Designing a minibinder against Bacillus 8-oxo-dGTP diphosphatase

The target was a Bacillus 8-oxo-dGTP diphosphatase: MTIPSYKLSVAICVLNKKGEILLVKNKIRGWEFPGGYVDYGETIGEAAVREVKEETGTDIRLTRFLGFEQNIEKQTLISIFEGVHLRGELKKSNETLDVGYFSETLAQQKITRPVYKERIRRCLNPAMIPFSIYYINN

The starting binder, our first reference, was: MRERQVITIYRDEDGNFNVKPSSKDSDSRQAEVLRLMAKFLVASERQRENPSEDIADLLKRITRRFQELLEE

The two are predicted to dock like this:
């Protein structure tokens, strides 16, 4: 009988006024939503805004809760939010290779991991929101 | 090195999801978010297995509460 502990994390579907999606390029995972772990001393929403600012240079406002993903292998519970661009010019961080806004079509072409492709599809489809899914690994 | 928040999500003897925070977090808003996460996971599983209007309504109420907490 084992009681699992989950690390809390966030990922944010950030949209600009043109409806383009904000992606960051990770060295290992490729293009993905901005996001990361929730640190001690902050709320889940504060972590979401902080991660987007750190990784992309942009300030956002969170607008919707979209759903959960459970990564079983990494024991991570990922809260997925929608956010909208408020201000700031895109600026990659030292830990990312690139950053940009892309149409859904371009985002799907750039993303290499199937889990991340499906994440975009779910986040942009009102009929699939809110969602709760899991996967063994990424 | 930043200290990451970790929670324990488990099923109790009745099959309900419960949450046990492992940090020194006493913020009642954070505790409410974690309880809503557990409720959402349970309701989503039930809706997938046996869809009903009652569960769909519950999921809508939970989602609305998440929206409210984002705006606080």
């Amino acid at each position: 009988m084992t009681i699992p502990s989950y690390k809390l994390s966030v990922a944010i579907c950030v949209l600009n006024k043109k409806g383009e999606i904000l992606l960051v390029k990770n060295k290992i995972r490729g293009w993905e939503f901005p996001g990361g772990y929730v640190d001690y001393g902050e709320t889940i929403g504060e972590a979401a805004v902080r991660e987007v600012k750190e990784e992309t240079g942009t300030d956002i406002r969170l607008t919707r809760f979209l759903g959960f993903e459970q990564n079983i292998e990494k024991q991570t519970l990922i809260s997925i939010f929608e956010g909208v661009h408020l201000r700031g010019e895109l600026k990659k961080s030292n830990e990312t290779l690139d950053v940009g806004y892309f149409s859904e079509t371009l985002a799907q072409q750039k993303i290499t991991r199937p889990v991340y492709k499906e994440r975009i599809r779910r986040c942009l489809n009102p009929a699939m929101i809110p969602f709760s899914i899991y996967y063994i690994n990424n | 090195m930043r200290e990451r928040q970790v929670i324990t999500i488990y099923r109790d003897e009745d099959g309900n999801f419960n949450v046990k925070p492992s940090s020194k977090d006493s913020d009642s808003r954070q505790a409410e978010v974690l309880r809503l996460m557990a409720k959402f996971l349970v309701a989503s599983e039930r809706q997938r297995e046996n869809p009903s209007e009652d569960i769909a309504d519950l999921l809508k109420r939970i989602t609305r509460r998440f929206q409210e907490l984002l705006e606080e």

All structures and effects on binding were computational predictions, not measurements.

The first design carried two swaps, p.Val6Phe in the binder's opening loop and p.Leu41Asp in its first helix. It was predicted to bind more weakly. Val6 had rested against the target's Lys7, and Leu41 against its Phe68. The variant could not be placed reliably, though a charge beside that aromatic ring was a plausible liability.

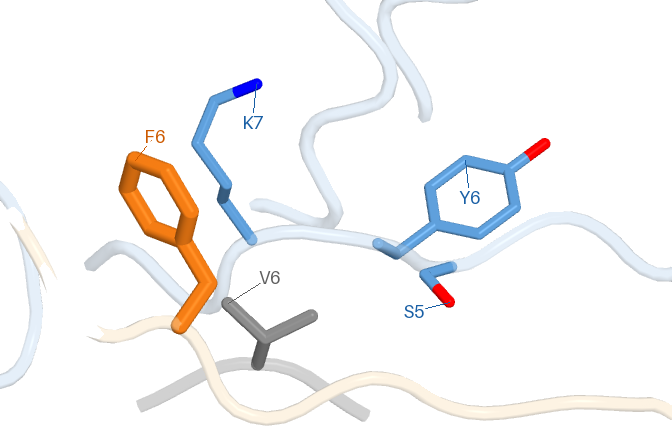
The p.Val6Phe swap, overlaid on the earlier pose, with the old side chain gray, the new one orange and target Ser5, Tyr6 and Lys7 blue. These views use one predicted model apiece and draw its polar contacts as dashes; the text counts only contacts that most of the models share.

Combining p.Arg2Tyr, p.Phe66Trp and p.Gln67Tyr also weakened predicted binding. In the loop, Arg2 had formed salt bridges with target Asp39 and Glu54. On the second helix, Phe66 had lain against target Phe65 and Phe68, and Gln67 had hydrogen-bonded to the backbone of target Thr63. Without a trustworthy pose, lost charge and excess bulk both remained possible causes.

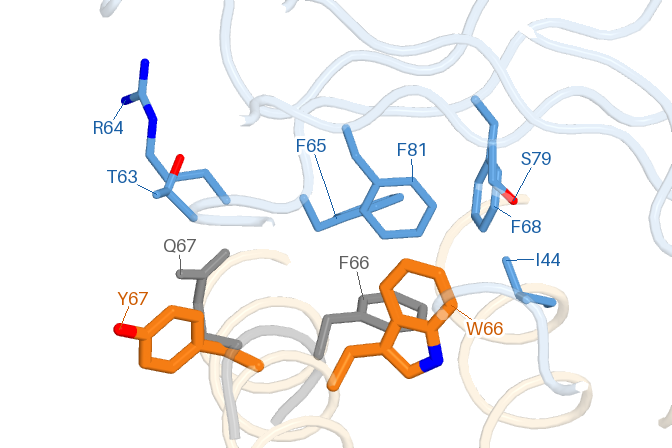
The p.Phe66Trp and p.Gln67Tyr swaps, overlaid on the earlier pose, near target Thr63, Phe65 and Phe68.

With p.Gln30Asn alone, in the first helix, the binder was predicted to bind far more tightly. Glutamine had only grazed target Glu42, Thr43 and Ile44. Asparagine, one methylene shorter, hydrogen-bonded to the Glu42 backbone and settled against Thr43. The shorter reach apparently put the same amide where the target could use it. This design became the reference.

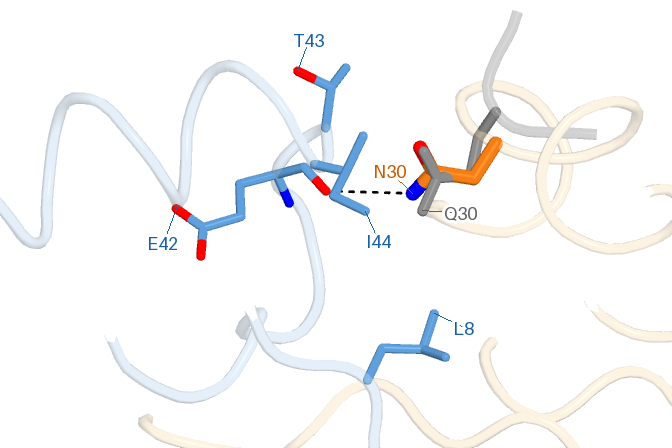
The p.Gln30Asn swap beside target Glu42, Thr43 and Ile44.

Next came p.Leu34Met, p.Phe40Ile and p.Gln67His, in a design predicted to bind more weakly than the new reference. Met34 reached target Leu8, and His67 hydrogen-bonded to the backbone of target Phe65. But where the binder's Phe40 had covered target Phe68, Leu77 and Ser132, isoleucine kept only Phe68. Losing the broad ring may have outweighed the gains.

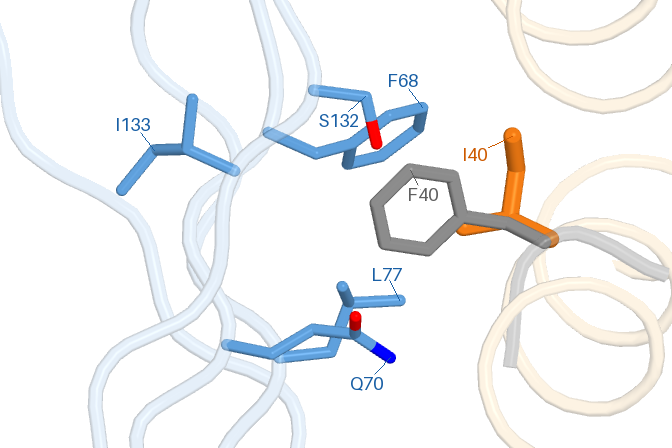
The p.Phe40Ile swap with target Phe68, Leu77 and Ser132.

Two first-helix swaps, p.Leu34Glu and p.Ser44Leu, made predicted binding far weaker. Leu34 had sat at the edge of target Leu8, and Ser44 had brushed target Gln70. No dependable pose emerged, but burying a glutamate near a hydrophobic side chain could have been costly, since the charge would have had to shed water.

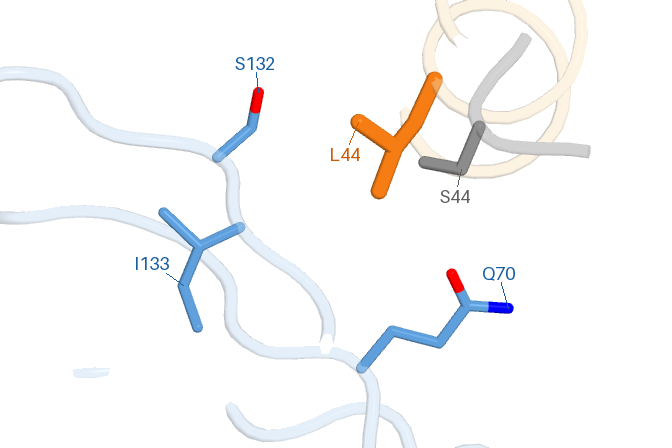
The p.Ser44Leu swap near target Gln70, Ser132 and Ile133.

The design with p.Thr8Gln, p.Arg11Lys and p.Leu41Thr was likewise predicted to bind far more weakly. On the binder's strand, Gln8 touched target Ser5 but lost threonine's hydrogen bond to it and its contact with target Ile3, while Lys11 hardly engaged. Leu41 had nestled against target Tyr6 and Leu77, whereas the smaller threonine merely skimmed Gln70 and Leu77. Either loss could have mattered.

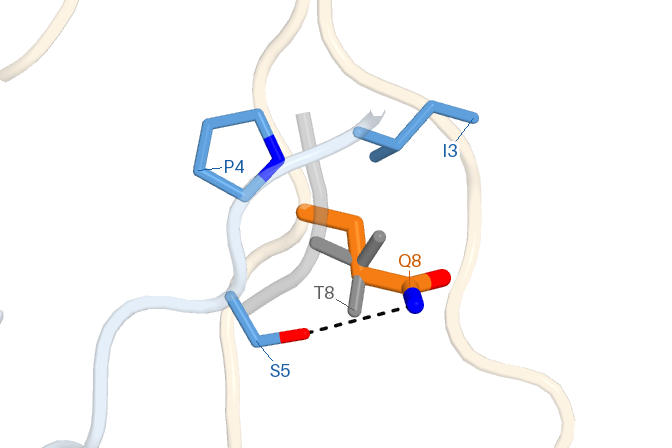
The p.Thr8Gln swap alongside target Ile3, Pro4 and Ser5.

A single loop swap, p.Glu3Asn, weakened predicted binding. The backbone hydrogen bond to target Tyr40 survived, but the packing against that residue did not. Nearby, binder Arg2 lost its salt bridge to target Asp39, and binder Gln5 its contact with target Leu8. The longer glutamate may have helped position the whole loop.

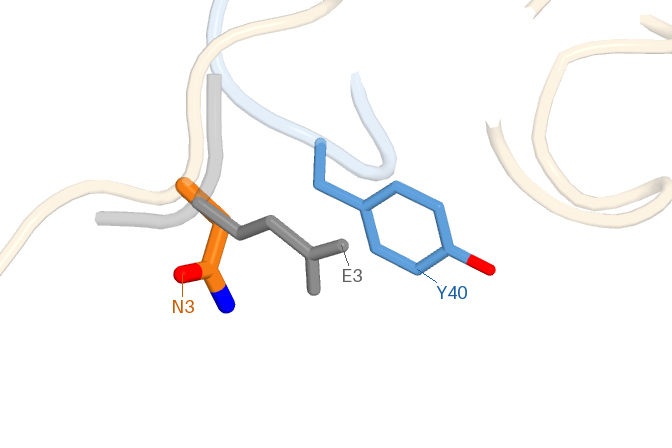
The p.Glu3Asn swap next to target Tyr40.

Pairing p.Tyr10Gln with p.Phe66Ile gave a design predicted to bind more weakly. Gln10 preserved the strand's contact with target Ile3. Ile66 kept target Phe65 but no longer reached Phe68, and binder Met37 came away from target Leu8 and Leu77. A short, branched side chain probably filled this aromatic patch less well than a ring.

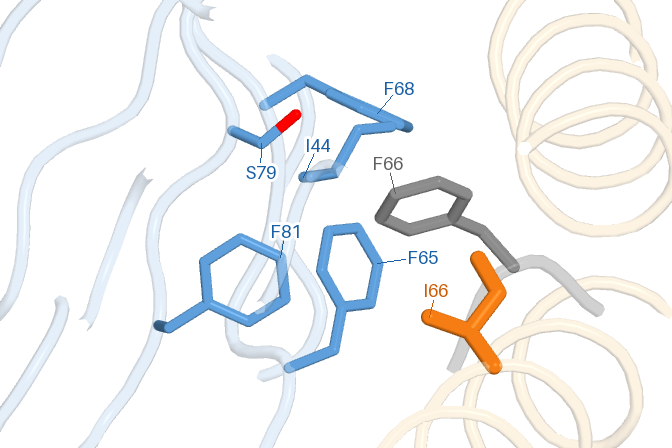
The p.Phe66Ile swap among target Phe65, Phe68 and Phe81.

With p.Ile9Asn and p.Leu41His, the binder was predicted to bind far more weakly. Ile9 had held target Pro4 through packing and a backbone hydrogen bond, and asparagine gave up both to lean on target Tyr6. His41 traded leucine's contacts with target Tyr6 and Leu77 for Phe68 and a hydrogen bond to Ser132. The new polar groups seemingly could not repay what was lost.

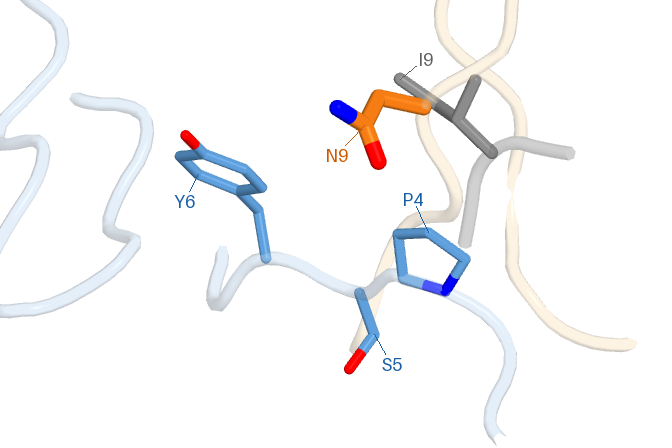
The p.Ile9Asn swap with target Pro4, Ser5 and Tyr6.

Then came p.Arg48Thr and p.Arg64Val, one on each helix, and this design was predicted to bind more tightly. The binder's Arg48 had touched target Ile72, and its Arg64 target Pro130, yet neither replacement made a lasting contact. Instead the binder shifted. Its Gln5 took over from Glu3 in backbone bonding to target Tyr40, its Val6 met target Tyr37, and its Ile7 formed a backbone bond with target Leu8. The benefit may therefore have been indirect. Both swaps joined Asn30 in the reference.

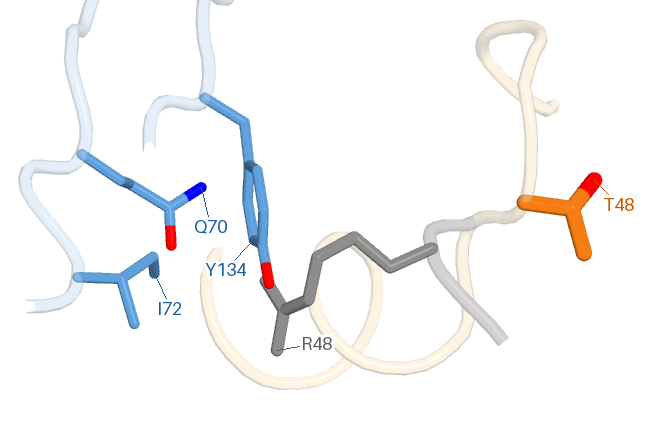
The p.Arg48Thr swap near target Gln70, Ile72 and Tyr134.

Against that reference, a design with p.Asp12Met and p.Leu41Gln was predicted to bind far more weakly. Asp12 had scarcely reached target Ile3, while Leu41 had sat against target Tyr6 and Leu77. The new pose was too uncertain to interpret. Still, aspartate, threonine, histidine and glutamine at binder position 41 had all accompanied setbacks, suggesting a need for hydrophobic character, although none was tested alone.

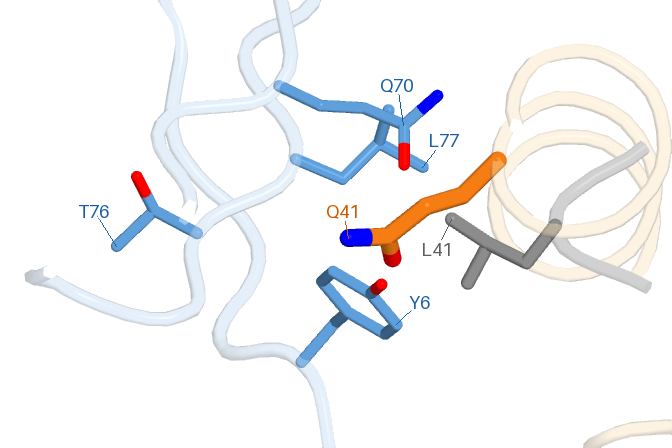
The p.Leu41Gln swap, overlaid on the earlier pose, near target Tyr6, Gln70 and Leu77.

The helical swaps p.Val33Leu, p.Thr63Val and p.Glu71Asp left predicted binding about the same. Leu33 and Asp71 had no consistent partner on the target. Val63 fitted more closely against target Phe65 and Pro130, while binder Arg11 lost contact with target Ile3. These changes may have cancelled out, and the swaps were not kept.

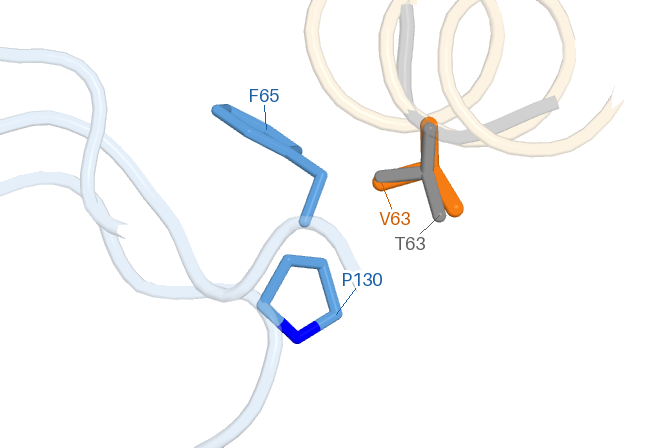
The p.Thr63Val swap beside target Phe65 and Pro130.

Predicted binding became far weaker with p.Ser22Glu and p.Phe66Tyr. Binder position 22 stayed at the fringe of target Tyr40. Phe66, in the reference pose, had contacted target Ile44, Phe65 and Phe81, and tyrosine lost Ile44. The binder's Arg11 also lost its backbone bond to target Pro4. The added hydroxyl may have been unwelcome in so hydrophobic a pocket.

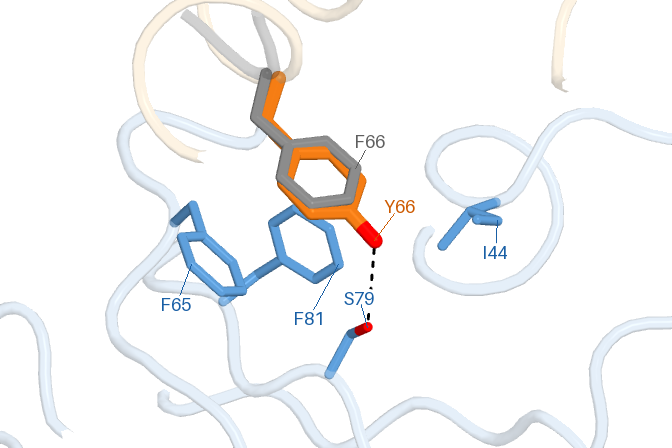
The p.Phe66Tyr swap among target Ile44, Phe65, Ser79 and Phe81.

A design combining p.Ile9Val, p.Asp25Ser and p.Phe66Tyr was also predicted to bind far more weakly. Here Tyr66 kept phenylalanine's neighbors and hydrogen-bonded to target Ser79. However, the binder moved, and Val9 touched target Ile3 where isoleucine had bonded to the Tyr6 backbone and packed against Leu8. Binder position 25 stayed unengaged. Disturbed strand pairing may have contributed.

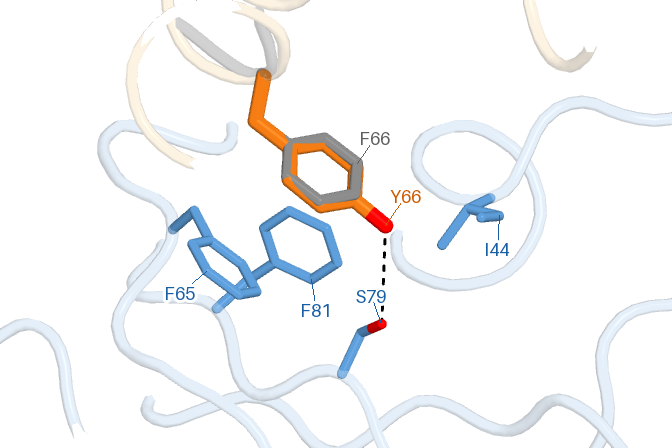
The p.Phe66Tyr swap with target Ile44, Phe65, Ser79 and Phe81.

Putting p.Phe40Met together with p.Phe66Tyr again made predicted binding far weaker. Met40 retained target Phe68 but lost Ser132. Tyr66 once more bonded to target Ser79, while the binder's opening loop changed backbone partners. One hydrogen bond may not have covered the cost of burying a hydroxyl, though the missing ring at position 40 could have shared the blame.

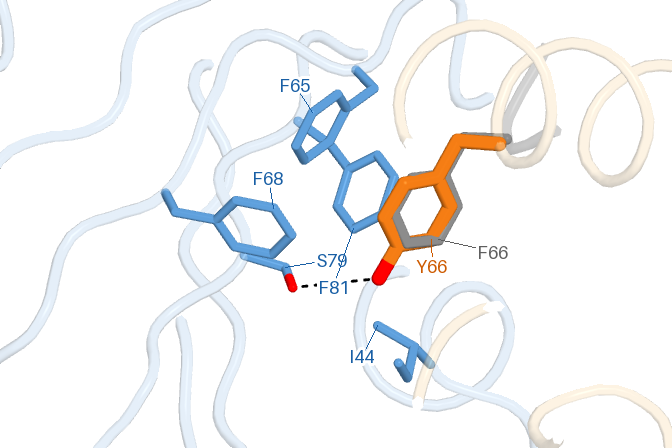
The p.Phe66Tyr swap surrounded by target Ile44, Phe65, Phe68, Ser79 and Phe81.

With p.Gln5Met and p.Ser44Thr, the binder was predicted to bind about as tightly as the reference. Met5 spread across target Leu8, Val38, Asp39 and Tyr40, but its backbone bonds to Leu8 and Val38 simply replaced those of binder Ile7. Thr44 touched target Gln70 where serine had hydrogen-bonded to it. This looked like an even trade, and the reference stood.

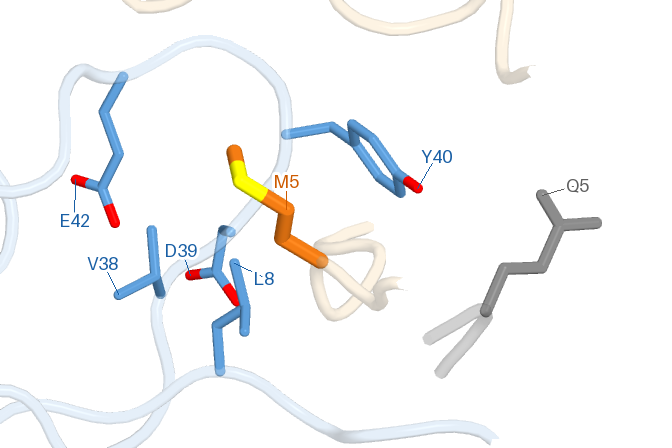
The p.Gln5Met swap, with the old binder overlaid on the new pose, near target Leu8, Val38, Asp39 and Tyr40.

The design carrying p.Lys24Met and p.Leu70Tyr was predicted to bind more weakly. In a loop, Met24 gave up only a glancing contact with target Gly41. On the second helix, Leu70 had lain against target Leu62, Arg64 and Phe81, and tyrosine lost Arg64. Its polar tip may have kept the ring from seating well.

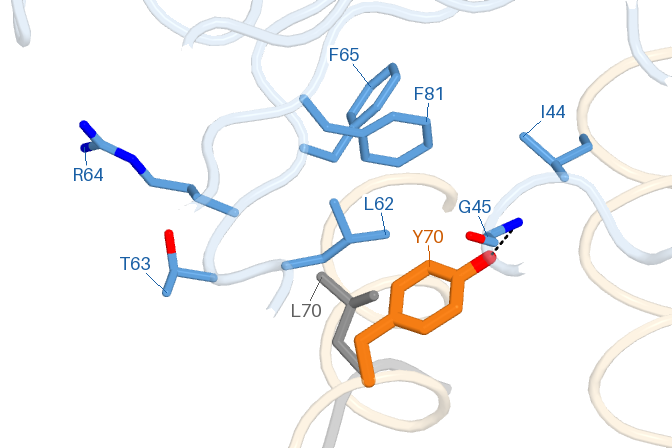
The p.Leu70Tyr swap near target Leu62, Arg64 and Phe81.

Together, p.Ser44Thr, p.Thr48Arg and p.Phe66Tyr gave far weaker predicted binding. Thr44 kept the hydrogen bond to target Gln70, and the restored Arg48 found target Ile72 again. Tyr66 bonded to target Ser79 but exchanged Ile44 and Phe81 for Phe68, and the binder shifted, losing loop contacts. Every design with Tyr66 had now fared much worse, which implicated the hydroxyl without isolating it.

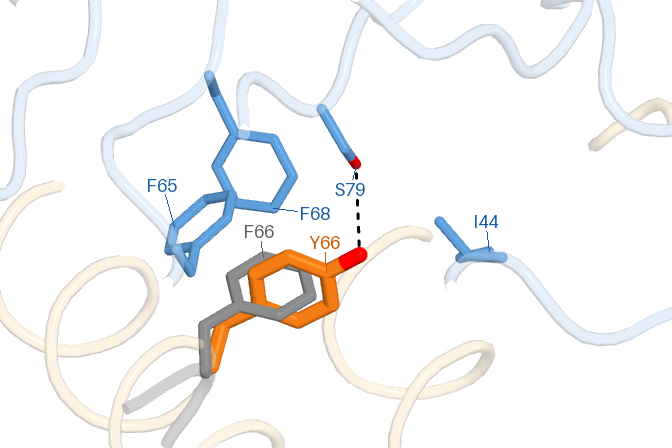
The p.Phe66Tyr swap, with the old binder overlaid on the new pose, near target Ile44, Phe65, Phe68 and Ser79.

The design with p.Arg11Lys, p.Pro21Gln and p.Leu70Phe was predicted to bind more tightly. Lys11 kept the backbone bond to target Pro4 and packed there instead of on Ile3, while Gln21 stayed against target Tyr40. Phe70 held target Leu62, Arg64 and Phe81 and added Thr63, suggesting that a ring without a hydroxyl suited this patch. Elsewhere, binder Arg29 gained a salt bridge to target Glu46. No single swap could claim the credit, and all three were kept.

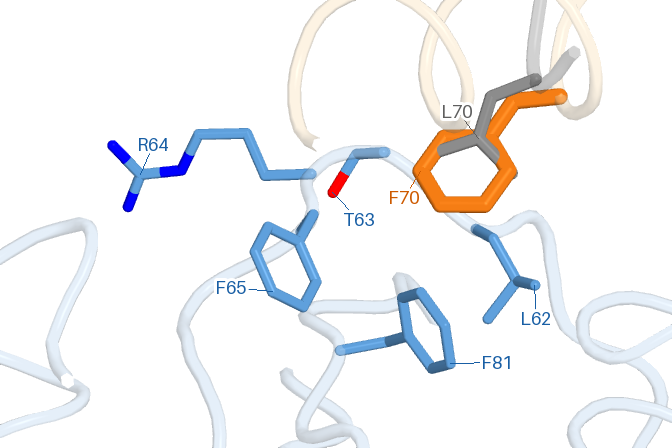
The p.Leu70Phe swap beside target Leu62, Thr63, Arg64 and Phe81.

That design was the best overall, predicted to bind far more tightly than the start. It carried p.Arg11Lys, p.Pro21Gln, p.Gln30Asn, p.Arg48Thr, p.Arg64Val and p.Leu70Phe.

Its sequence was: MRERQVITIYKDEDGNFNVKQSSKDSDSRNAEVLRLMAKFLVASERQTENPSEDIADLLKRITVRFQELFEE

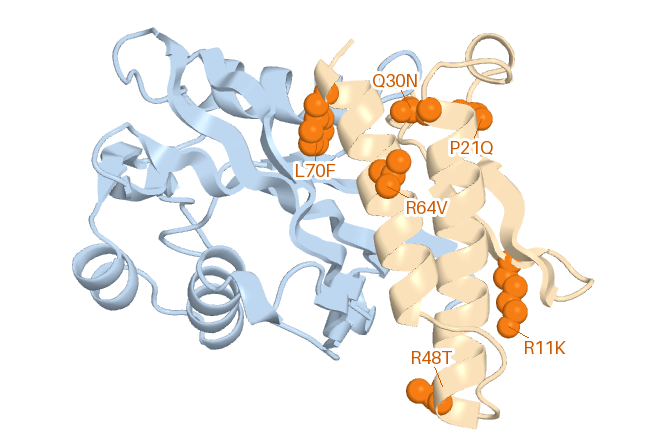
The whole final complex, with the target pale blue, the binder pale orange and side chains that differ from the start as orange spheres.

So what did this target want? The predictions favored an extended stretch in which binder residues 5, 7, 9 and 11 made backbone hydrogen bonds to target Tyr40, Val38, Leu8, Tyr6 and Pro4, with isoleucines at 7 and 9 covering Leu8. They also favored a hydrophobic helical face, with binder Met37, Phe40 and Leu41 around target Phe68 and Leu77, and phenylalanines at 66 and 70 around target Phe81. Among polar contacts, the clearest gain came from a short amide at binder position 30 reaching the target's backbone. Small, uncharged residues at binder positions 48 and 64 were preferred as a pair over arginines.

The predictions disfavored designs with polar residues at binder position 41, smaller side chains at 9 or 40, tyrosine at 70, or any tested replacement for Phe66, although those swaps always came with others. A new hydrogen bond was no guarantee of tighter predicted binding, especially when hydrophobic packing or backbone pairing was lost along the way.